# Reading an antibody interface with RNase P protein 1, swap by swap

Ribonuclease P protein component 1, here from an unclassified Theionarchaea archaeon, is part of the enzyme that trims precursor tRNAs. The site in this study was mostly beta strand, with mixed hydrophobic, polar and charged side chains.

The target sequence: MIYRQLLIGKKMAVVHSTNPADLHISGRVVDETRNMVQVENGELKWLIKKNVIVLLDGQKIDGKELVGRPEDRIKR

The starting antibody Fv: VH: EVQLVQSGAEVKKPGASVKVSCKASGYTFTDDEIHWVRQAPGQGLEWIGGIDPNYGDPKYRQKFQGRVTMTADTSTSTVYMELSSLRSEDTAVYYCARLFYEMRDDNAVFLIDVWGQGTLVTVSS VL: DVQVTQSPSSLSASVGDRVTITCRSSQSITNSNGKAYLSWYLHKPGKAPQLLIYEVSNRASGVPDRFSGSGSGTDFTLTISSLQPEDFATYYCMQVLDGINTFGQGTKVEIK

Structure prediction before any mutation:
Amino acid sequence: MIYRQLLIGKKMAVVHSTNPADLHISGRVVDETRNMVQVENGELKWLIKKNVIVLLDGQKIDGKELVGRPEDRIKR
Amino acid sequence: EVQLVQSGAEVKKPGASVKVSCKASGYTFTDDEIHWVRQAPGQGLEWIGGIDPNYGDPKYRQKFQGRVTMTADTSTSTVYMELSSLRSEDTAVYYCARLFYEMRDDNAVFLIDVWGQGTLVTVSS
Amino acid sequence: DVQVTQSPSSLSASVGDRVTITCRSSQSITNSNGKAYLSWYLHKPGKAPQLLIYEVSNRASGVPDRFSGSGSGTDFTLTISSLQPEDFATYYCMQVLDGINTFGQGTKVEIK
């Protein structure tokens, strides 16, 4: 289950967002908090996990499944 | 092979509604969006809106807000577009099209690649 | 919503001619990631539209090398380097901003 893995190092692209400005942001995940993920593609962008639907290494996933730190997601 | 097959031609009176279907095959229906585009006689292409079949939450061009509804049925791999309060200027060929996503390196590609055959909707008194 | 204007509205050309079509947006279409999602389509009567160029300059699969795209900011160009008989059609640009897709009004390329 991809949501149980560390996000750092994975490629992410926003395909849907409650914030229209997030749409189509893409890059490599470089950091995360409980509620946010940071992607890099020349510049750093923070995304609110619950607001987005993403491609994560090509797999479409609802960002609310990514909420929490890695150790908390692994327990699910 | 990816295909979008639309419902047949419709003739409607002003004030009525029309519901056009778009059945998808050859790919995982919930992976990609379905968008609707029309062309009135002698006019250019006009985007109406799009929907993610998995999450719903359609987006519509402002001029169609309040008159258009897009829905998806994942059990039949079919998207519907309903346009209400029809007027003669709604006479057009209506196309559905797939918006495809693909990861390429650190970027994602977003493009409309496959189109349905079109559905003629005629609004006349 | 963003306004998109193509120029010219129509043109007459001969086989072998170089054709240039422009697409102008009322505001920059560069998203937060620095990318512009501008596409070009070919449309013939009785057929569905056909994708030619996506993301400004990338040719879609199976599209001949004579088609190229360029541009940035608000101004974008489709170039057909040597017009072929099958290229007489109406061409549309389409741009995406904040999830809203907008077509230009079209450019009809006719045989001279």

Antibody residues always carry VH or VL and are numbered sequentially along each chain; residues without a prefix belong to the target. At the start, CDR-H1 and CDR-H2 gathered around K60, CDR-H3 stretched from K11 and V15 to R28, and the light chain lay near H24.

All structures and binding effects came from computer models of the interface, with nothing measured in the lab. Each round made a swap in the template, the best design up to that point.

## 1. VL N31->Y

VL N31, in CDR-L1, lightly brushed L23 and H24. With tyrosine there, predicted binding was weaker, and the template stayed as it was. The variant could not be placed reliably, so crowding by the larger ring is only a possible explanation.

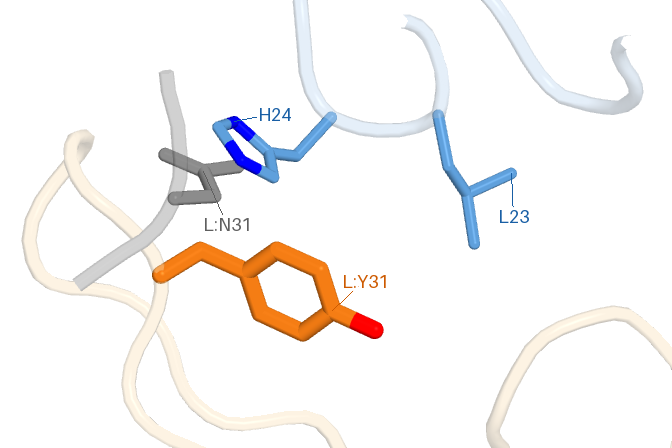
VL N31->Y, with the old side chain in gray, the new one in orange, and target residues L23 and H24 in blue. Each close-up shows one of several predicted models, with close polar atoms joined by dashes; the description keeps to bonds found in a majority of the models.

## 2. VL Y37->N

The ring of VL Y37, also in CDR-L1, rested against H24. Asparagine made predicted affinity far lower. No dependable binding geometry emerged, but a short amide probably could not replace the broad surface that tyrosine offered the histidine.

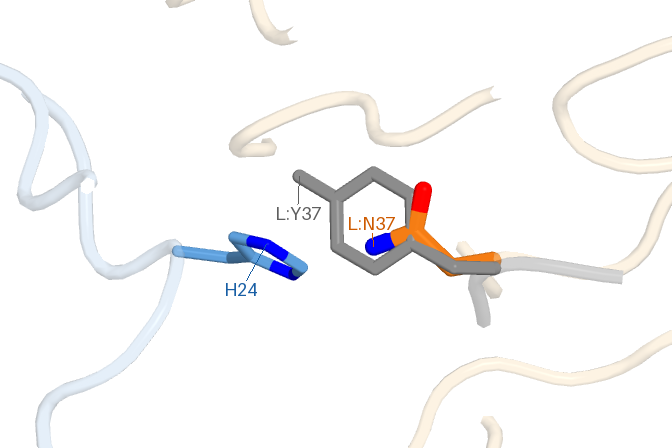
VL Y37->N beside H24, with the variant laid onto the earlier design's pose.

## 3. VH F110->L

VH F110, in CDR-H3, lay against both V15 and H24. The leucine variant was expected to be a much weaker binder. Its placement on the target was uncertain, though the result suggested that hydrophobicity alone was no substitute for a large, flat ring.

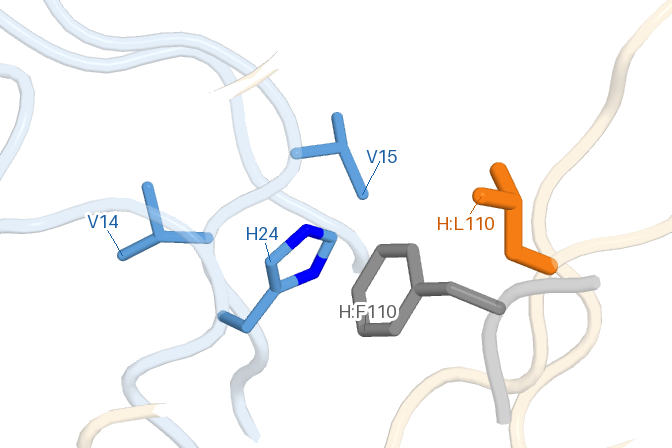
VH F110->L with V14, V15 and H24.

## 4. VH D57->T

In CDR-H2, VH D57 leaned on H16 and hydrogen-bonded to it. Threonine improved predicted binding and entered the template.

VH T57 made no lasting target contact in this model. Instead, VH E33 and VH D52 gained hydrogen bonds to H16, with VH E33 also packing against it. Removing a charge from this acidic cluster may have let the neighbors engage the histidine better.

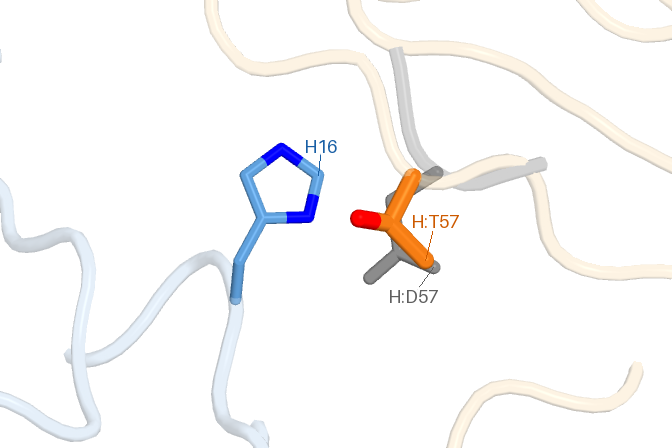
VH D57->T next to H16.

## 5. VH Y55->V

VH Y55, in CDR-H2, spread across I53, K60 and D62. Valine was predicted to destabilize the complex. It kept I53 and picked up H16 but no longer reached K60 or D62, and VH E33 lost its packing with H16. The small branched side chain probably covered too little of the strand surface.

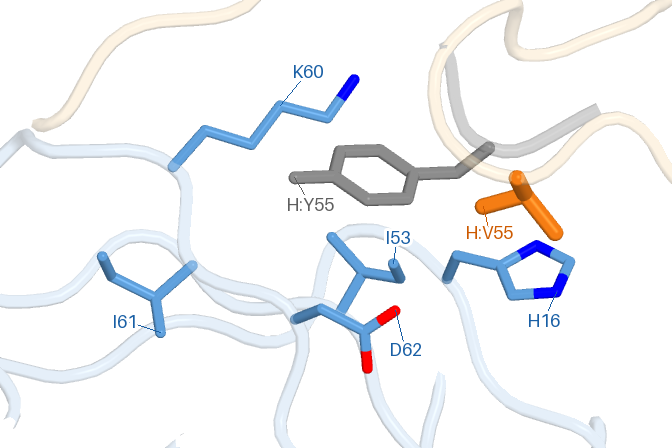
VH Y55->V with H16, I53, K60, I61 and D62.

## 6. VL Y37->N

This swap came up again, now on the template carrying VH T57, where VL Y37 still rested on H24. Predicted binding was reduced.

The asparagine had no stable partner and the antibody shifted. VH D106 gained a salt bridge to K11, but VH T30 and VH D31 lost their backbone hydrogen bonds to K60. The tyrosine seemed to help position the whole Fv.

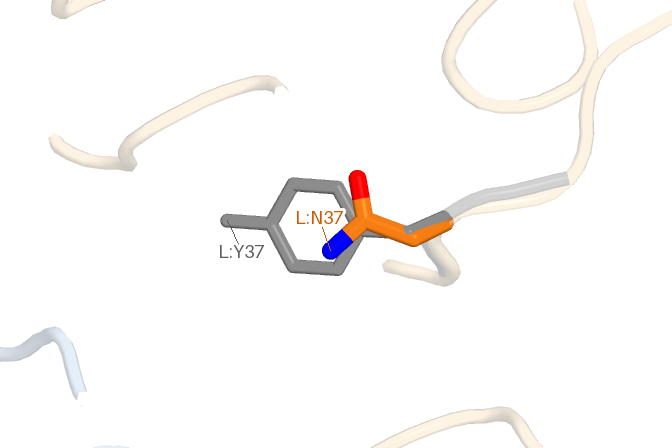
VL Y37->N, with the old binder laid onto the new pose.

## 7. VH D32->Q

VH D32, in CDR-H1, only grazed K60. Predicted affinity was higher with glutamine, and the swap was carried forward.

The new side chain still only grazed K60, while VH E33 and VH D52 lost their hydrogen bonds to H16. The contacts did not explain the gain, although less repulsion within an acidic loop is one possibility.

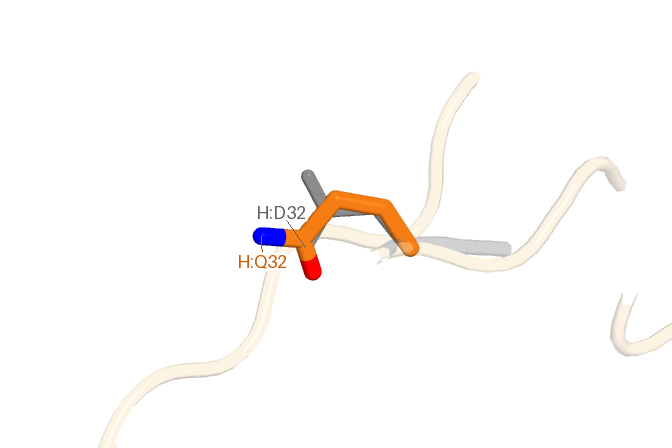
A close-up of VH D32->Q.

## 8. VL V96->D

VL V96, in CDR-L3, sat against H24. Aspartate was predicted to stabilize the complex, so it joined the template.

It made only light contact with L23 and H24, but VL N31 now packed against H24. Meanwhile VL D98 left P20, and VH D106 lost a backbone hydrogen bond to N41. A polar side chain may have suited the histidine's surroundings, though these mixed changes left the cause unclear.

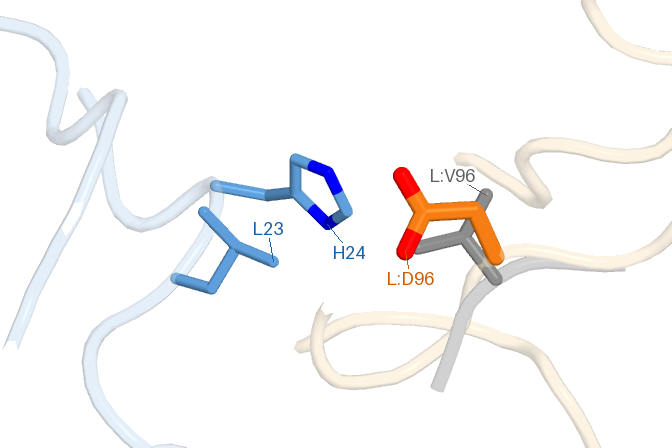
VL V96->D near L23 and H24.

## 9. VL Y37->A

Alanine removed the ring that VL Y37 held against H24. Predicted binding was weaker. The methyl group made no consistent target contact, and new hydrogen bonds elsewhere, including one from VL S32 to the backbone of A21, did not compensate. As with asparagine, the missing aromatic surface was the likely cost.

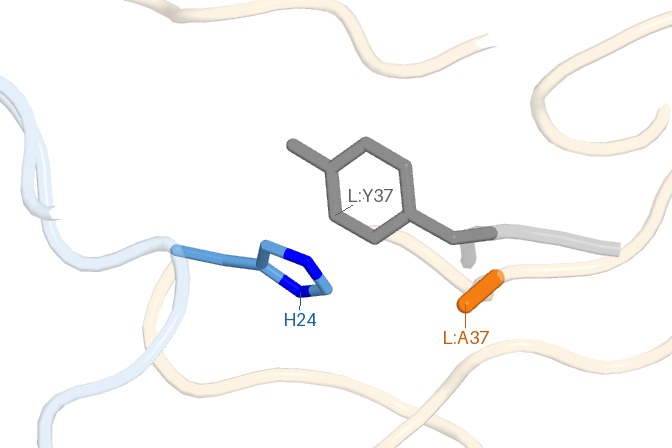
VL Y37->A beside H24.

## 10. VH F110->T

VH F110, still bridging V15 and H24, was exchanged for small, polar threonine. Predicted binding was sharply reduced. Threonine lost V15 and scarcely reached H24, and the hydrogen bond from VL N31 to H24 disappeared. The swap probably left a gap where the ring had been.

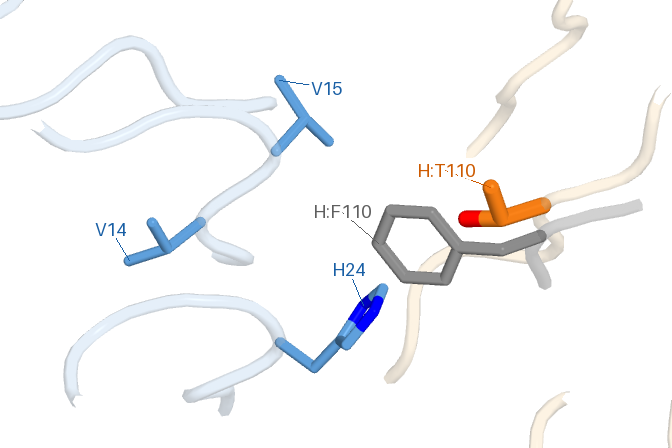
VH F110->T alongside V14, V15 and H24.

## 11. VH E102->F

VH E102, in CDR-H3, had only a glancing contact with L55. Phenylalanine gave lower predicted affinity. Its contact with L55 remained just as slight, while neighboring VH M103 traded M12 for G58. The ring apparently found no pocket to fill and may have disturbed the loop.

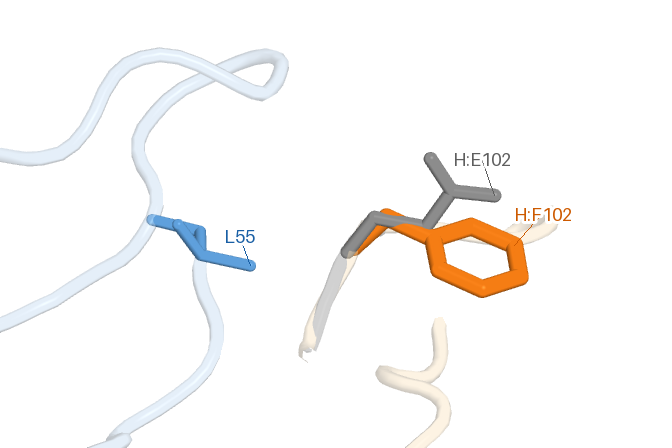
VH E102->F near L55.

## 12. VH F110->I

Isoleucine took the place of the VH F110 ring on V15 and H24. This variant was expected to be a weaker binder. It held on to H24 but lost V15, and VH Y101 let go of K60. Together with leucine and threonine, it suggested that spanning both target residues took phenylalanine's size and shape.

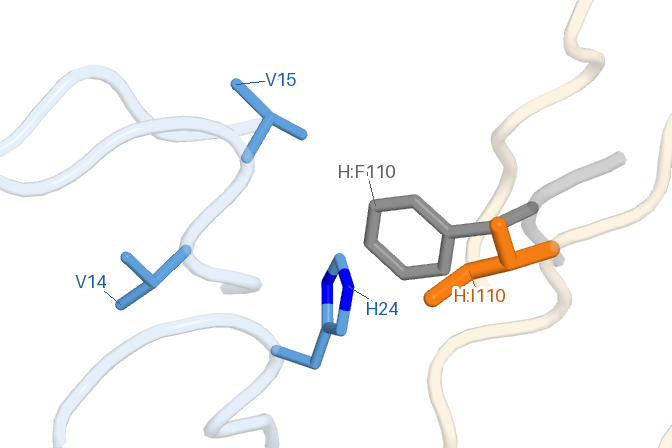
VH F110->I with V14, V15 and H24.

## 13. VH K59->P

VH K59, in CDR-H2, lay along H16. With proline, predicted binding was essentially unchanged, and the template kept lysine. Proline only skimmed H16, while VH D106 regained its backbone hydrogen bond to N41. Either the lysine contact mattered little or the changes offset each other.

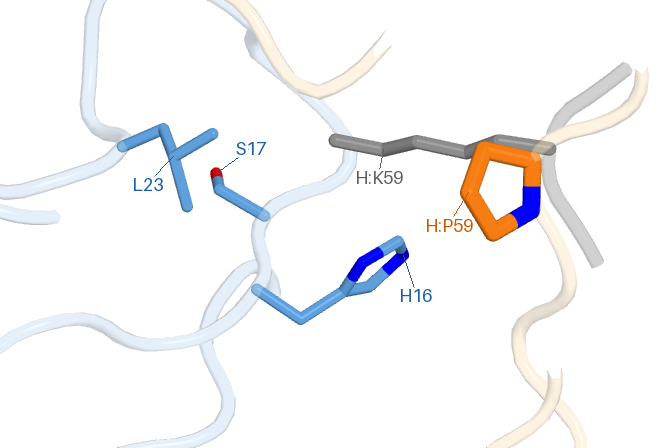
VH K59->P with H16, S17 and L23.

## 14. VH N107->S

In CDR-H3, VH N107 formed hydrogen bonds with S26 and N41. Serine left predicted affinity about the same and was not adopted. It made only faint contact with A13 and S26, but backbone hydrogen bonds appeared from VH D105 to K11 and from VL D96 to H24, perhaps balancing the loss.

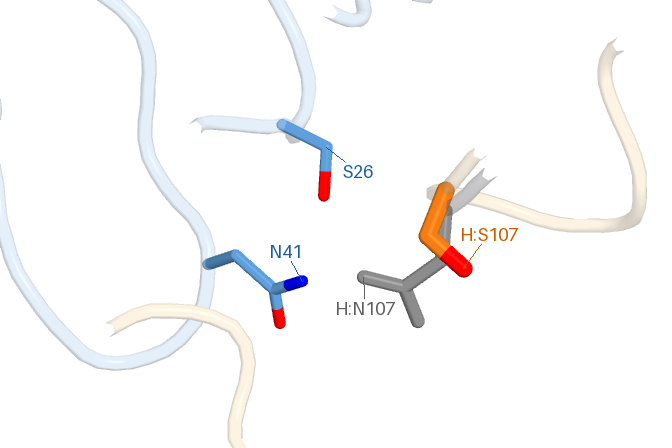
VH N107->S near S26 and N41.

## 15. VH D52->L

VH D52, in CDR-H2, formed a salt bridge with K60. The swap to leucine was predicted to destabilize the complex.

Leucine merely brushed H16, I53 and K60, and VH Y101 lost its hydrogen bond to K60. VH D31 took up a salt bridge with that lysine without rescuing the design, suggesting that the position of the negative charge mattered.

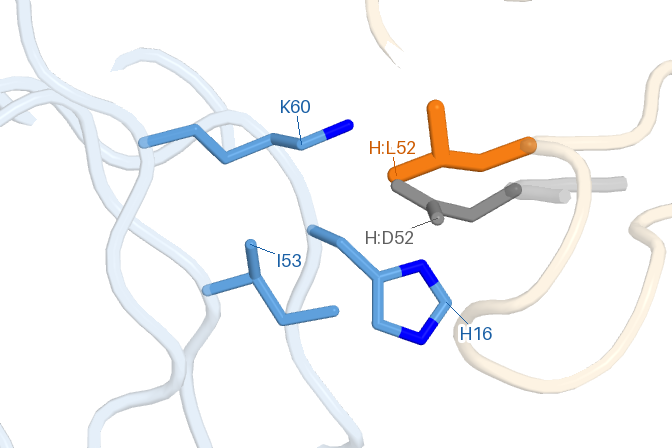
VH D52->L with H16, I53 and K60.

## 16. VH Y101->W

VH Y101, in CDR-H3, nestled against V15, L55 and K60 and hydrogen-bonded to the lysine. Predicted binding was much weaker with tryptophan.

The larger ring kept those packing partners and added H16, but the hydrogen bond was gone. Tryptophan has no hydroxyl to accept a bond from lysine, and its bulk may also have strained the fit.

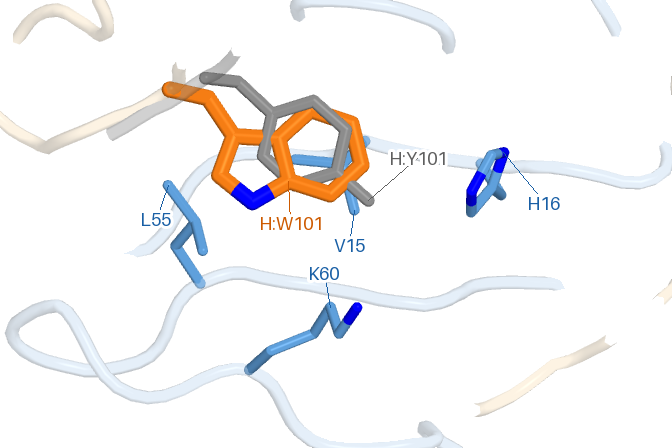
VH Y101->W among V15, H16, L55 and K60.

## 17. VL G99->A

VL G99, in CDR-L3, was just within reach of L23. Alanine reduced predicted binding. The contacts stayed the same and offered no explanation; the loop may have needed a backbone shape that glycine adopts more easily.

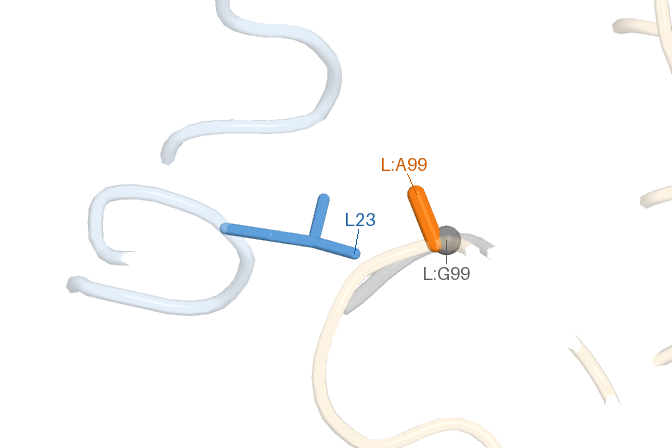
VL G99->A beside L23.

## 18. VH N54->L

VH N54, in CDR-H2, had no persistent contact with the target. With leucine, predicted binding was stronger, and the variant became the template.

Leucine settled against K60, VH D52 added packing to its salt bridge, and VH Y55 reached I61, although VH K59 and VL N31 lost their packing with H16 and H24, respectively. Lysine has a long hydrocarbon stem beneath its charge, and covering that stem probably helped.

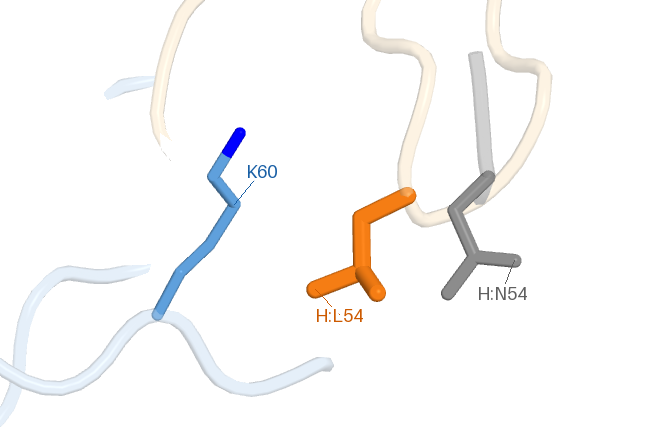
VH N54->L next to K60.

## The resulting design

The best design combined VH D32->Q/N54->L/D57->T with VL V96->D. Its predicted binding was far stronger than that of the start, and its interface was modelled with confidence.

Its sequence: VH: EVQLVQSGAEVKKPGASVKVSCKASGYTFTDQEIHWVRQAPGQGLEWIGGIDPLYGTPKYRQKFQGRVTMTADTSTSTVYMELSSLRSEDTAVYYCARLFYEMRDDNAVFLIDVWGQGTLVTVSS VL: DVQVTQSPSSLSASVGDRVTITCRSSQSITNSNGKAYLSWYLHKPGKAPQLLIYEVSNRASGVPDRFSGSGSGTDFTLTISSLQPEDFATYYCMQDLDGINTFGQGTKVEIK

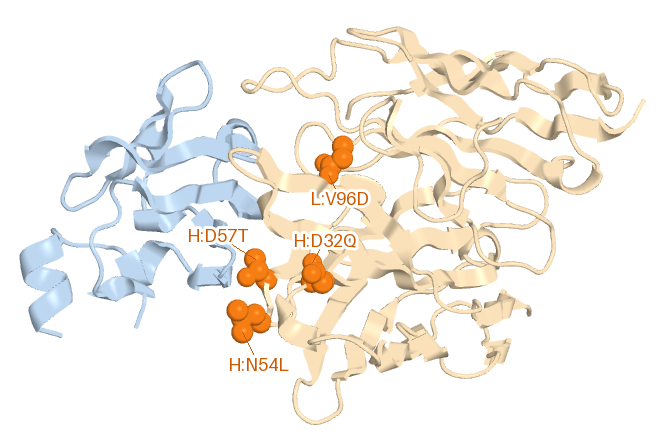
The whole final complex, with the target in pale blue, the binder in pale orange and the side chains that differ from the start as orange spheres.

## What this target wants from a binder

The predictions favored surrounding K60 with partners for both its charge and its stem: an aspartate at VH 52 for the salt bridge, a tyrosine at VH 101 for packing and a hydrogen bond, and a leucine at VH 54 for nonpolar cover. The broad ring of VH Y55 extended this patch over I53, I61 and D62.

Around H24, they favored aromatic rings, with VH F110 also reaching V15 and VL Y37 supporting the histidine. VH M103 covered K11 through A13 and L55, and VH D106 paired with R28, though neither was swapped to test its importance.

At the margins, neutral polar residues beat aspartate at VH 32 and VH 57, while aspartate beat valine at VL 96, so charge preferences appeared to be local. VH 59 and VH 107 each tolerated the swap tried.

The predictions argued against shrinking the interface aromatics, removing the charge of VH D52, enlarging VH Y101 to tryptophan, or adding bulk at VL N31, VL G99 and VH E102. Every swap that improved predicted binding left the aromatic anchors and the K60 salt bridge intact and adjusted the residues around them.